Mutating a minibinder against ribosome-binding factor A

The target was ribosome-binding factor A from the Parcubacteria group.

Target sequence: MDEKRIQRIQNTIQNELGRIIQEEFDIPPKTLISITKVEISPDKQNANIYVSIFPDEKRDHTIDLLKKGAGYLKSFLEKRIRMHPIPKLHFTYDKTIAQTSRVYALMKHRDTKKSNA

Starting binder sequence: SDEFFKELVAYLSSLPRKIGLSAVSNILRSIAKNSNINASEALEALDKAEEGEDEDNEEDYLKAIILAVELYIEYLEADDQ

A model of the two together, with the target as the first chain:
Amino acid sequence: MDEKRIQRIQNTIQNELGRIIQEEFDIPPKTLISITKVEISPDKQNANIYVSIFPDEKRDHTIDLLKKGAGYLKSFLEKRIRMHPIPKLHFTYDKTIAQTSRVYALMKHRDTKKSNA
Amino acid sequence: SDEFFKELVAYLSSLPRKIGLSAVSNILRSIAKNSNINASEALEALDKAEEGEDEDNEEDYLKAIILAVELYIEYLEADDQ
């Protein structure tokens, strides 16, 4: 029961916070932030928010903005979720998400073939 | 630019599928909320990508990504004015 409740809370935070960041946060130009994982502490007082950031060159700056804006983002989350209390947000870059051109190279090759038809 | 388009498509494609679908949906929702840009074709592709199995709908998923990025670039250019 507690494990399923924790997973539901984590999923809800991931979904709502992803929307809040896109809608309310002052994202640097040409930058995209994706929430890849949410881990809530056993006492539910803290949440680790793992993010992927595009492009990689803006990673450190954007993570700093998220850390500075954590309280601001929490205040929006409090308005959207009837959860009490909302945990303190800790943003961490998700190093497991590779930014690779391999899939892009495959799509470019396929698109060139279709365009020639 | 053309390089930004290619890099953003590659980035979205590199995300786990559930996370990538959510990212595409959030891009399209933001565009629809904040502009007059028509996202109906991109939303249709997204719906098809969500209905299918991974292997059967890879083309629909890639199409949804490409269309969302095209609209996002259009949105950024319009906002720049």

All structures and effects on binding were computed predictions, and none was measured.

The first mutant put methionine in place of Ile19 and lysine in place of Glu58 in the binder, and was predicted to finish far behind the parent sequence, meaning the best design so far. Methionine lay against the target's Thr36 as isoleucine had, and position 58 made no lasting contact. Elsewhere, despite two new polar contacts, the binder's Tyr11 lost hydrogen bonds to the target's Ser34 and the backbone of its Ser52, which may explain the decline.

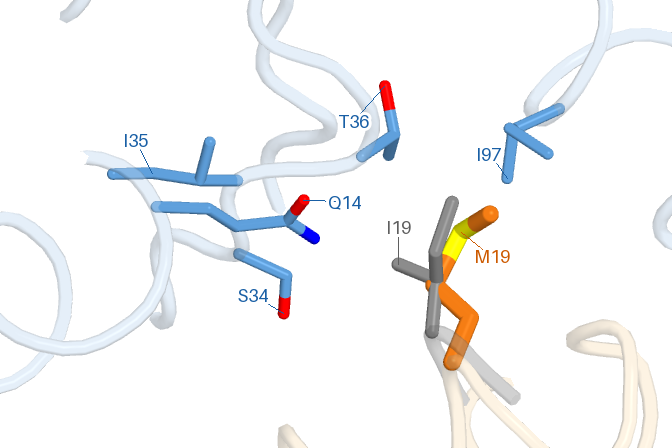
Methionine in place of Ile19, with the old side chain gray, the new one orange, and target residues including Ser34 and Thr36 blue. Throughout, dashed lines are the polar contacts of just the one model drawn; only those that persist from model to model count as bonds in the text.

Tyrosine in place of Glu7, with serine in place of Leu15, greatly reduced predicted affinity. Glu7 had rested on the target's Phe54, while Leu15 had grazed its Ser34, Ser52 and Ile97. The mutant could not be placed reliably on the target, so its contacts offered no explanation.

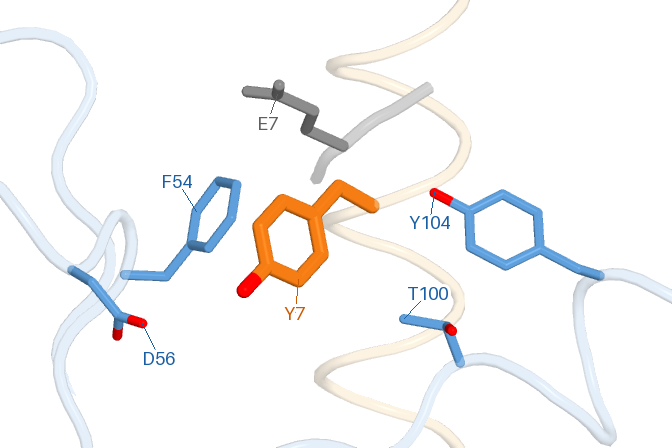
Tyrosine in place of Glu7, near the target's Phe54 and Tyr104.

With histidine in place of Ile19 and phenylalanine in place of Leu62, the modelled complex seemed much more loosely bound. Its geometry was uncertain. A polar ring may have suited the target's Thr36 less than isoleucine did, or added bulk at position 62, previously outside the interface, may have disturbed the binder's fold.

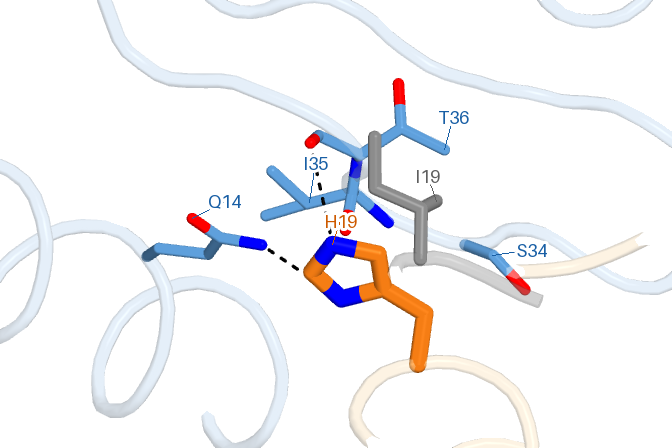
Histidine in place of Ile19, near the target's Ile35 and Thr36.

Arginine in place of Leu12, with glutamate in place of Leu76, was expected to trail the parent sequence. Arg12 only brushed the target's Leu32 and Ser34. Leu76 had leaned on the target's Lys30, whereas glutamate hardly reached it and formed no salt bridge, despite the opposite charge. The binder's Phe4 and Glu7 also came away from the target's Phe54.

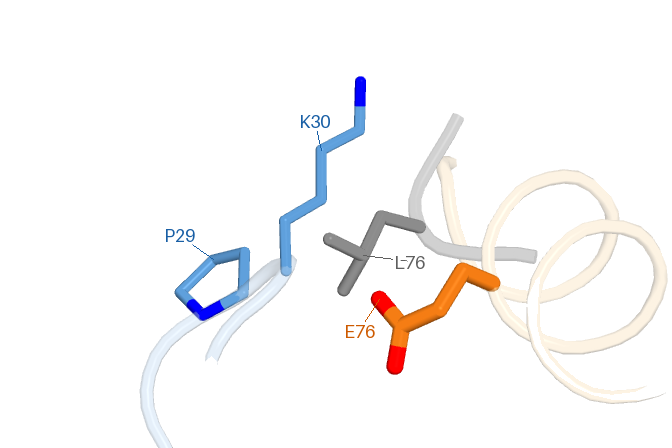
Glutamate in place of Leu76, near the target's Pro29 and Lys30.

Lysine in place of Leu8 and leucine in place of Ala10 sharply lowered computed affinity. Leu8 had covered the target's Leu32 and Phe54, and Ala10 had met its Tyr104. No dependable arrangement emerged, but a charge on that hydrophobic patch or crowding at the tyrosine could have been responsible.

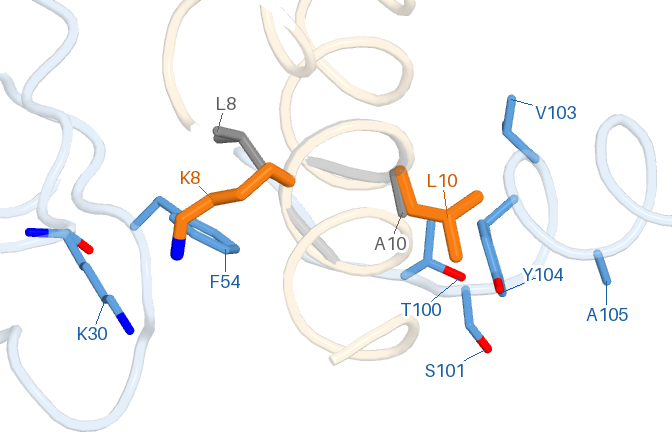
Lysine in place of Leu8 and leucine in place of Ala10, overlaid on the parent's pose near the target's Phe54 and Tyr104.

With tyrosine in place of Phe4 and alanine in place of Ile27, the predicted complex seemed looser. Tyr4 kept the contacts with the target's Lys30 and Phe54 and added a hydrogen bond to the Lys30 backbone. That gain was apparently outweighed: the short alanine no longer reached the target's Leu32, and the binder's Tyr11 lost hydrogen bonds.

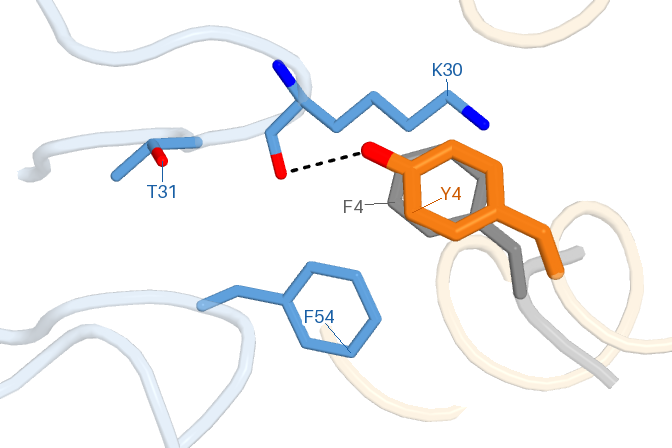
Tyrosine in place of Phe4, near the target's Lys30 and Phe54.

A mutant with leucine in place of Glu7 and alanine in place of Tyr11 was predicted to fall far behind the parent sequence. Tyr11 had hydrogen-bonded to the target's Ser34 and Ser52 while lying against its Ser52, Ile53 and Phe54. Alanine has neither the hydroxyl nor the ring, a plausible cause, although the mutant's placement was unresolved.

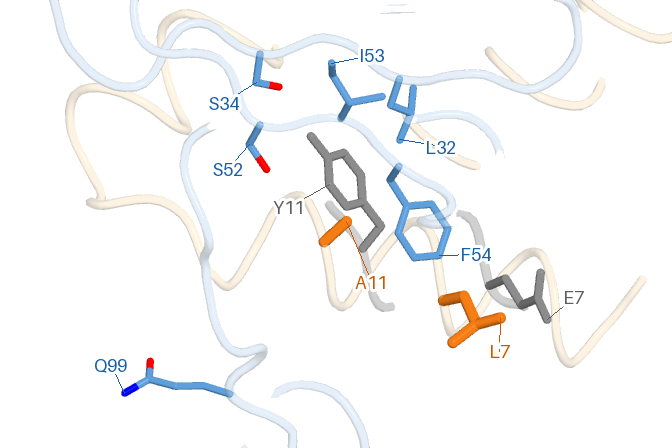
Alanine in place of Tyr11 and leucine in place of Glu7, near the target's Ser34, Ser52 and Phe54.

Aspartate in place of Leu15 and histidine in place of Arg29 reduced modelled affinity. His29 removed a positive charge from beside the target's Arg19, but lost that contact too, and Asp15 merely skimmed the target's Ala98. The binder shifted and found new contacts, which apparently did not compensate for its Tyr11 losing hydrogen bonds to the target's Ser52 and its Pro16 leaving the target's Ile97.

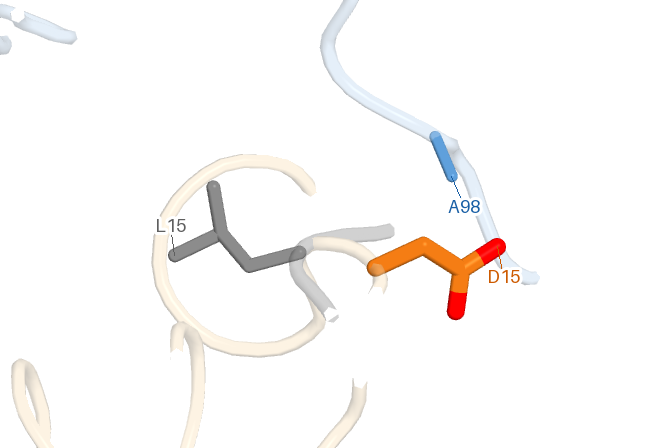
Aspartate in place of Leu15, near the target's Ala98, with the old binder overlaid on the new pose.

With leucine in place of Lys6 and serine in place of Leu15, the computed complex seemed far more loosely bound. Both positions lost their faint contacts, including that of Lys6 with the target's Tyr104, which hardly explained so large a drop. Both mutants carrying Ser15 fared badly, so Leu15 may have supported the binder's own loop.

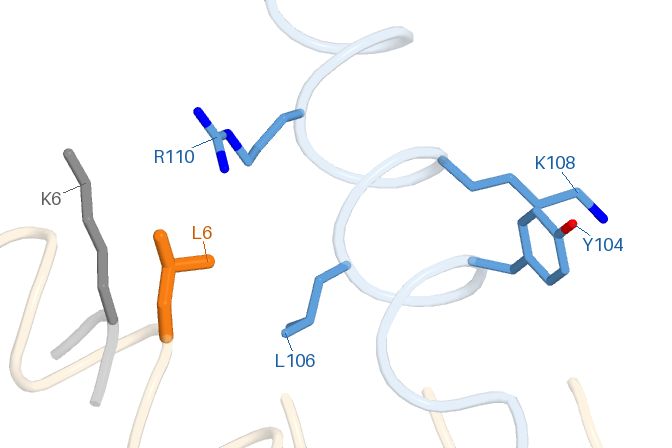
Leucine in place of Lys6, near the target's Tyr104 and Lys108.

Aspartate in place of Glu7, with glutamate in place of Asn26, was expected to come out level with the parent sequence. The shorter Asp7 still met the target's Phe54, and Glu26 settled against the target's Gln22, which asparagine had only grazed. The binder's Asp80 gained a salt bridge to the target's Lys30, but without a net benefit the mutations were not kept.

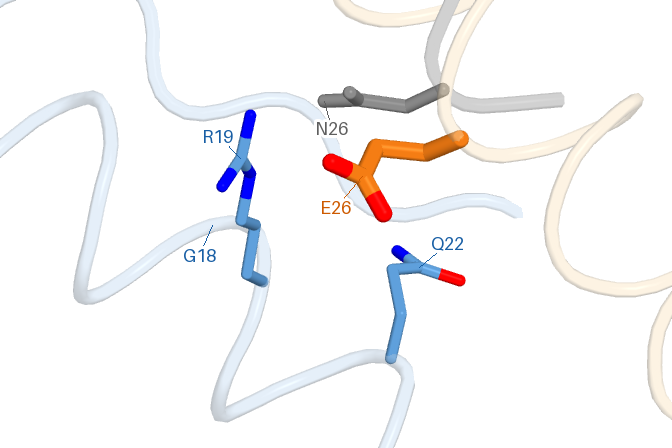
Glutamate in place of Asn26, near the target's Gly18, Arg19 and Gln22.

Alanine in place of Tyr11 and glutamate in place of Ser30 severely reduced predicted affinity, leaving no trustworthy pose. Ser30 had sat against the target's Gln22, where a longer, charged side chain might have fitted poorly. The likelier cause was the missing tyrosine, since Ala11 had fared badly with a different partner too.

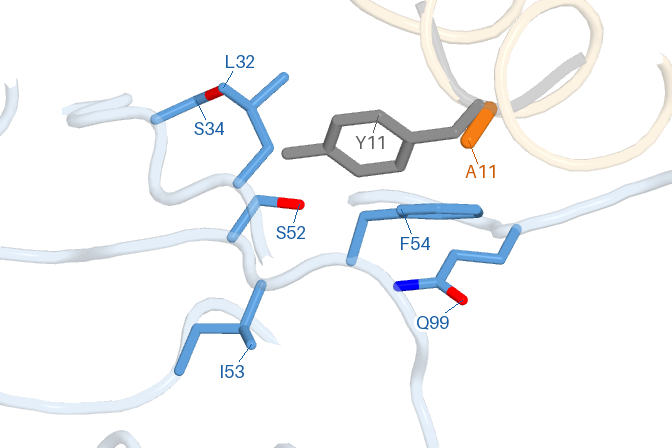
Alanine in place of Tyr11, overlaid on the parent's pose near the target's Ser34, Ser52 and Phe54.

With aspartate in place of Lys6 and threonine in place of Ala10, the modelled complex seemed about as tightly bound as before, and the parent sequence stayed. The binder moved, both positions lost touch with the target's Tyr104, and the binder's Leu76 left the target's Lys30. These contacts therefore appeared dispensable.

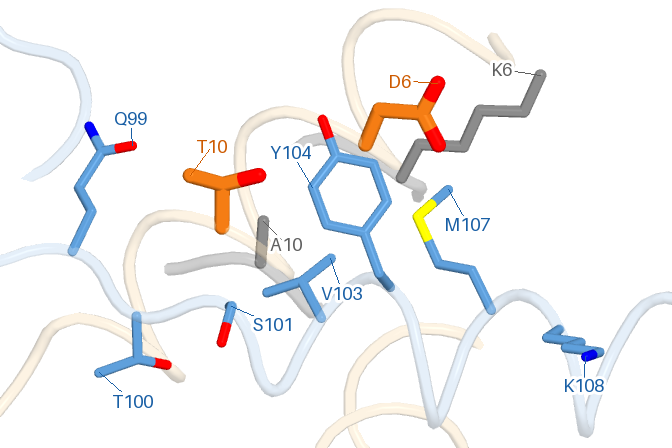
Aspartate in place of Lys6 and threonine in place of Ala10, near the target's Tyr104 and Lys108.

Glycine in place of Tyr11, with leucine in place of Ser14, was predicted to land far behind the parent sequence. Leu14 found the target's Thr100, but glycine, which has no side chain and tends to destabilize helices, scarcely touched the target's Phe54. The binder slid, and its Phe4 and Glu7 also left Phe54, suggesting that the tyrosine had anchored the first helix.

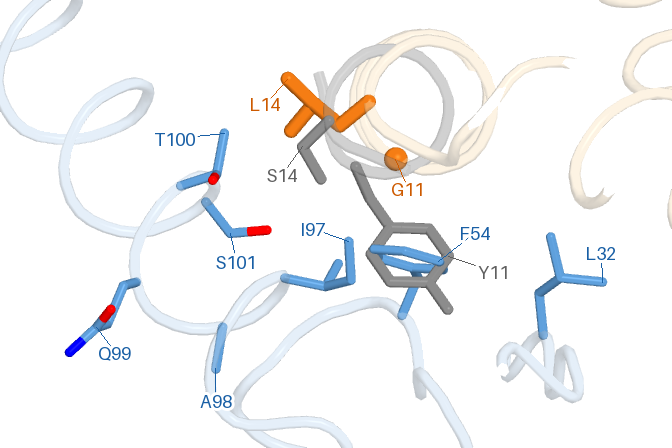
Glycine in place of Tyr11 and leucine in place of Ser14, near the target's Phe54 and Thr100.

Leucine in place of Tyr11 and phenylalanine in place of Ile19 greatly weakened computed affinity, and the binder's position became uncertain. Leucine is hydrophobic but cannot make tyrosine's side-chain hydrogen bonds, while phenylalanine may have been too bulky beside the target's Thr36. Either could have contributed.

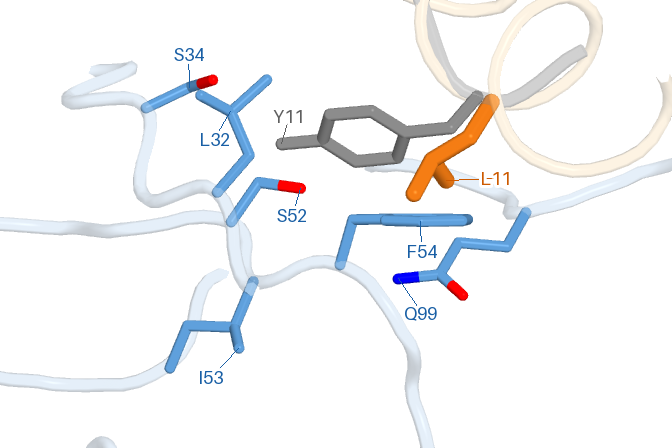
Leucine in place of Tyr11, overlaid on the parent's pose near the target's Ser34, Ser52 and Phe54.

With alanine in place of Ile27 and phenylalanine in place of Ile66, the predicted complex seemed much looser. Ala27 again lost the target's Leu32, and Phe66 only brushed the target's Arg110 in a shifted pose. The repeated decline with alanine suggested that position 27 needed hydrophobic bulk, though Phe66 may also have strained the fold.

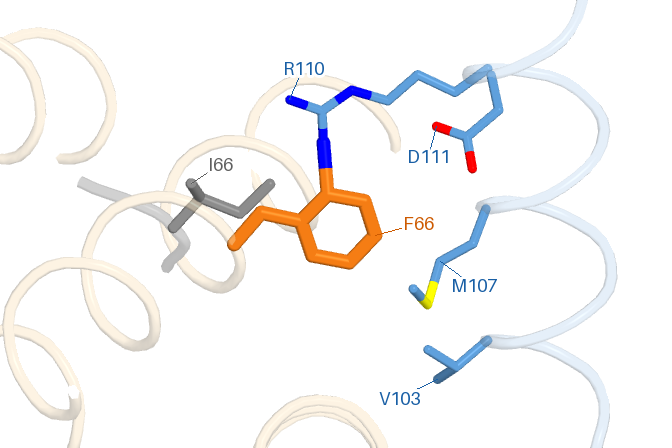
Phenylalanine in place of Ile66, near the target's Met107 and Arg110.

Phenylalanine in place of Leu8, with valine in place of Leu76, was expected to come out behind the parent sequence. Phe8 still covered the target's Leu32 and Phe54, and Val76 still met its Lys30. However, the binder shifted and its Tyr11 lost the hydrogen bond to the target's Ser52 backbone, so shape probably mattered as well as hydrophobicity.

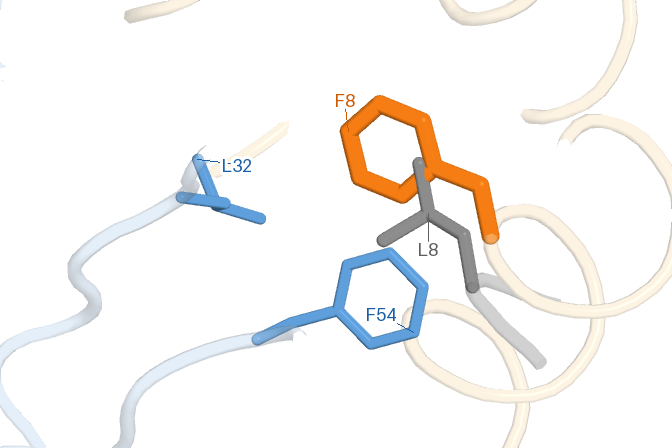
Phenylalanine in place of Leu8, near the target's Leu32 and Phe54.

Serine in place of Ala23 and leucine in place of Ile27 enhanced predicted affinity, and this mutant became the parent sequence. Alanine had only grazed the target's Ser34, whereas serine, adding a hydroxyl with little bulk, hydrogen-bonded to it. Leu27 preserved the hydrophobic contact with the target's Leu32, and the binder's Tyr72 gained a hydrogen bond to the target's Lys30 backbone. Neither mutation could be credited alone.

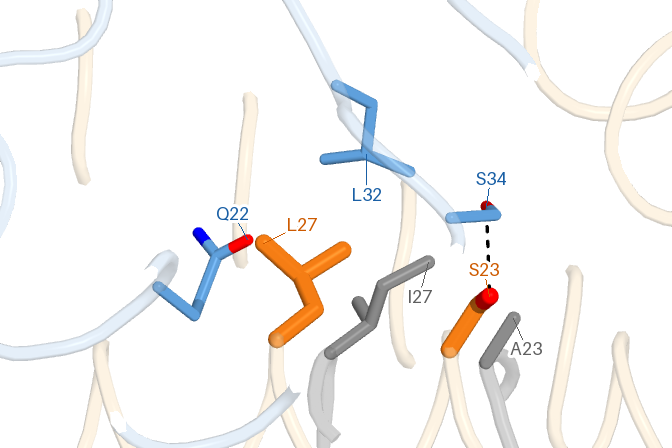
Leucine in place of Ile27 and serine in place of Ala23, near the target's Gln22, Leu32 and Ser34.

With histidine in place of Asn26 and lysine in place of Asn34, the modelled complex seemed more tightly bound, and both mutations joined the parent sequence. Asn26 had rested on the target's Arg19 and Gln22; the broader histidine also reached its Asn15 and Gly18, hydrogen-bonding to the Asn15 backbone. Where Asn34 had made no lasting contact, the long lysine hydrogen-bonded to the backbone of the target's Gln22 and Glu23. The pose shifted, and the binder's Lys33 gained a salt bridge to Glu23, so positive charge probably suited this acidic stretch of helix.

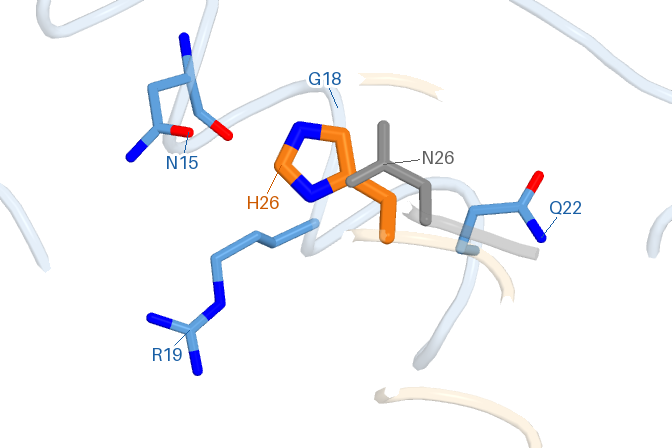
Histidine in place of Asn26, near the target's Asn15, Gly18, Arg19 and Gln22.

Methionine in place of Phe4, with glutamine in place of Tyr72, was predicted to finish far behind this new parent sequence. Met4 kept the target's Lys30 but lost its Phe54, and Gln72 gave up faint contacts with its Lys30 and Thr31. The binder moved, breaking a salt bridge between its Lys33 and the target's Glu24. One or both aromatic rings may have steadied the interface.

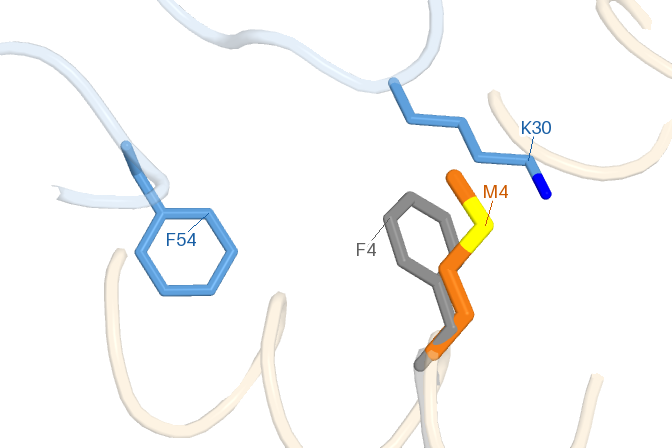
Methionine in place of Phe4, near the target's Lys30 and Phe54.

The best design overall carried Ser23, His26, Leu27 and Lys34, and was predicted to bind far better than the starting binder.

Final binder sequence: SDEFFKELVAYLSSLPRKIGLSSVSHLLRSIAKKSNINASEALEALDKAEEGEDEDNEEDYLKAIILAVELYIEYLEADDQ

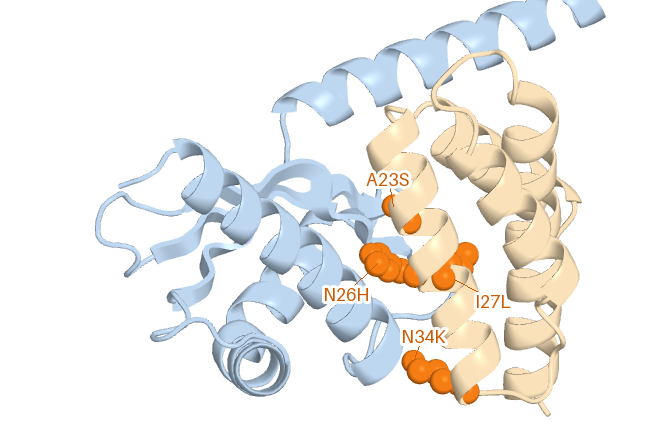
The whole final complex, with the target pale blue, the binder pale orange, and side chains that differ from the start as orange spheres.

The predictions favored a binder whose first helix covered the target's Leu32 and Phe54, using an aromatic ring at position 4, leucines at 8 and 12, and above all Tyr11, which also hydrogen-bonded to the target's Ser52. On the second helix, they favored Ile19 against the target's Thr36, a small hydroxyl at 23 for its Ser34, and a sizeable aliphatic side chain at 27. Histidine at 26 and Ser30 fitted the target's helix around Gln22, while lysines at 33 and 34 complemented the acidic stretch at its Glu23 and Glu24.

The predictions disfavored replacing the binder's Tyr11 or Ile19, shrinking position 27 to alanine, putting positive charge at 8 or 12, and making position 15 small and polar. Because the mutations came in pairs, each of these preferences remained an inference.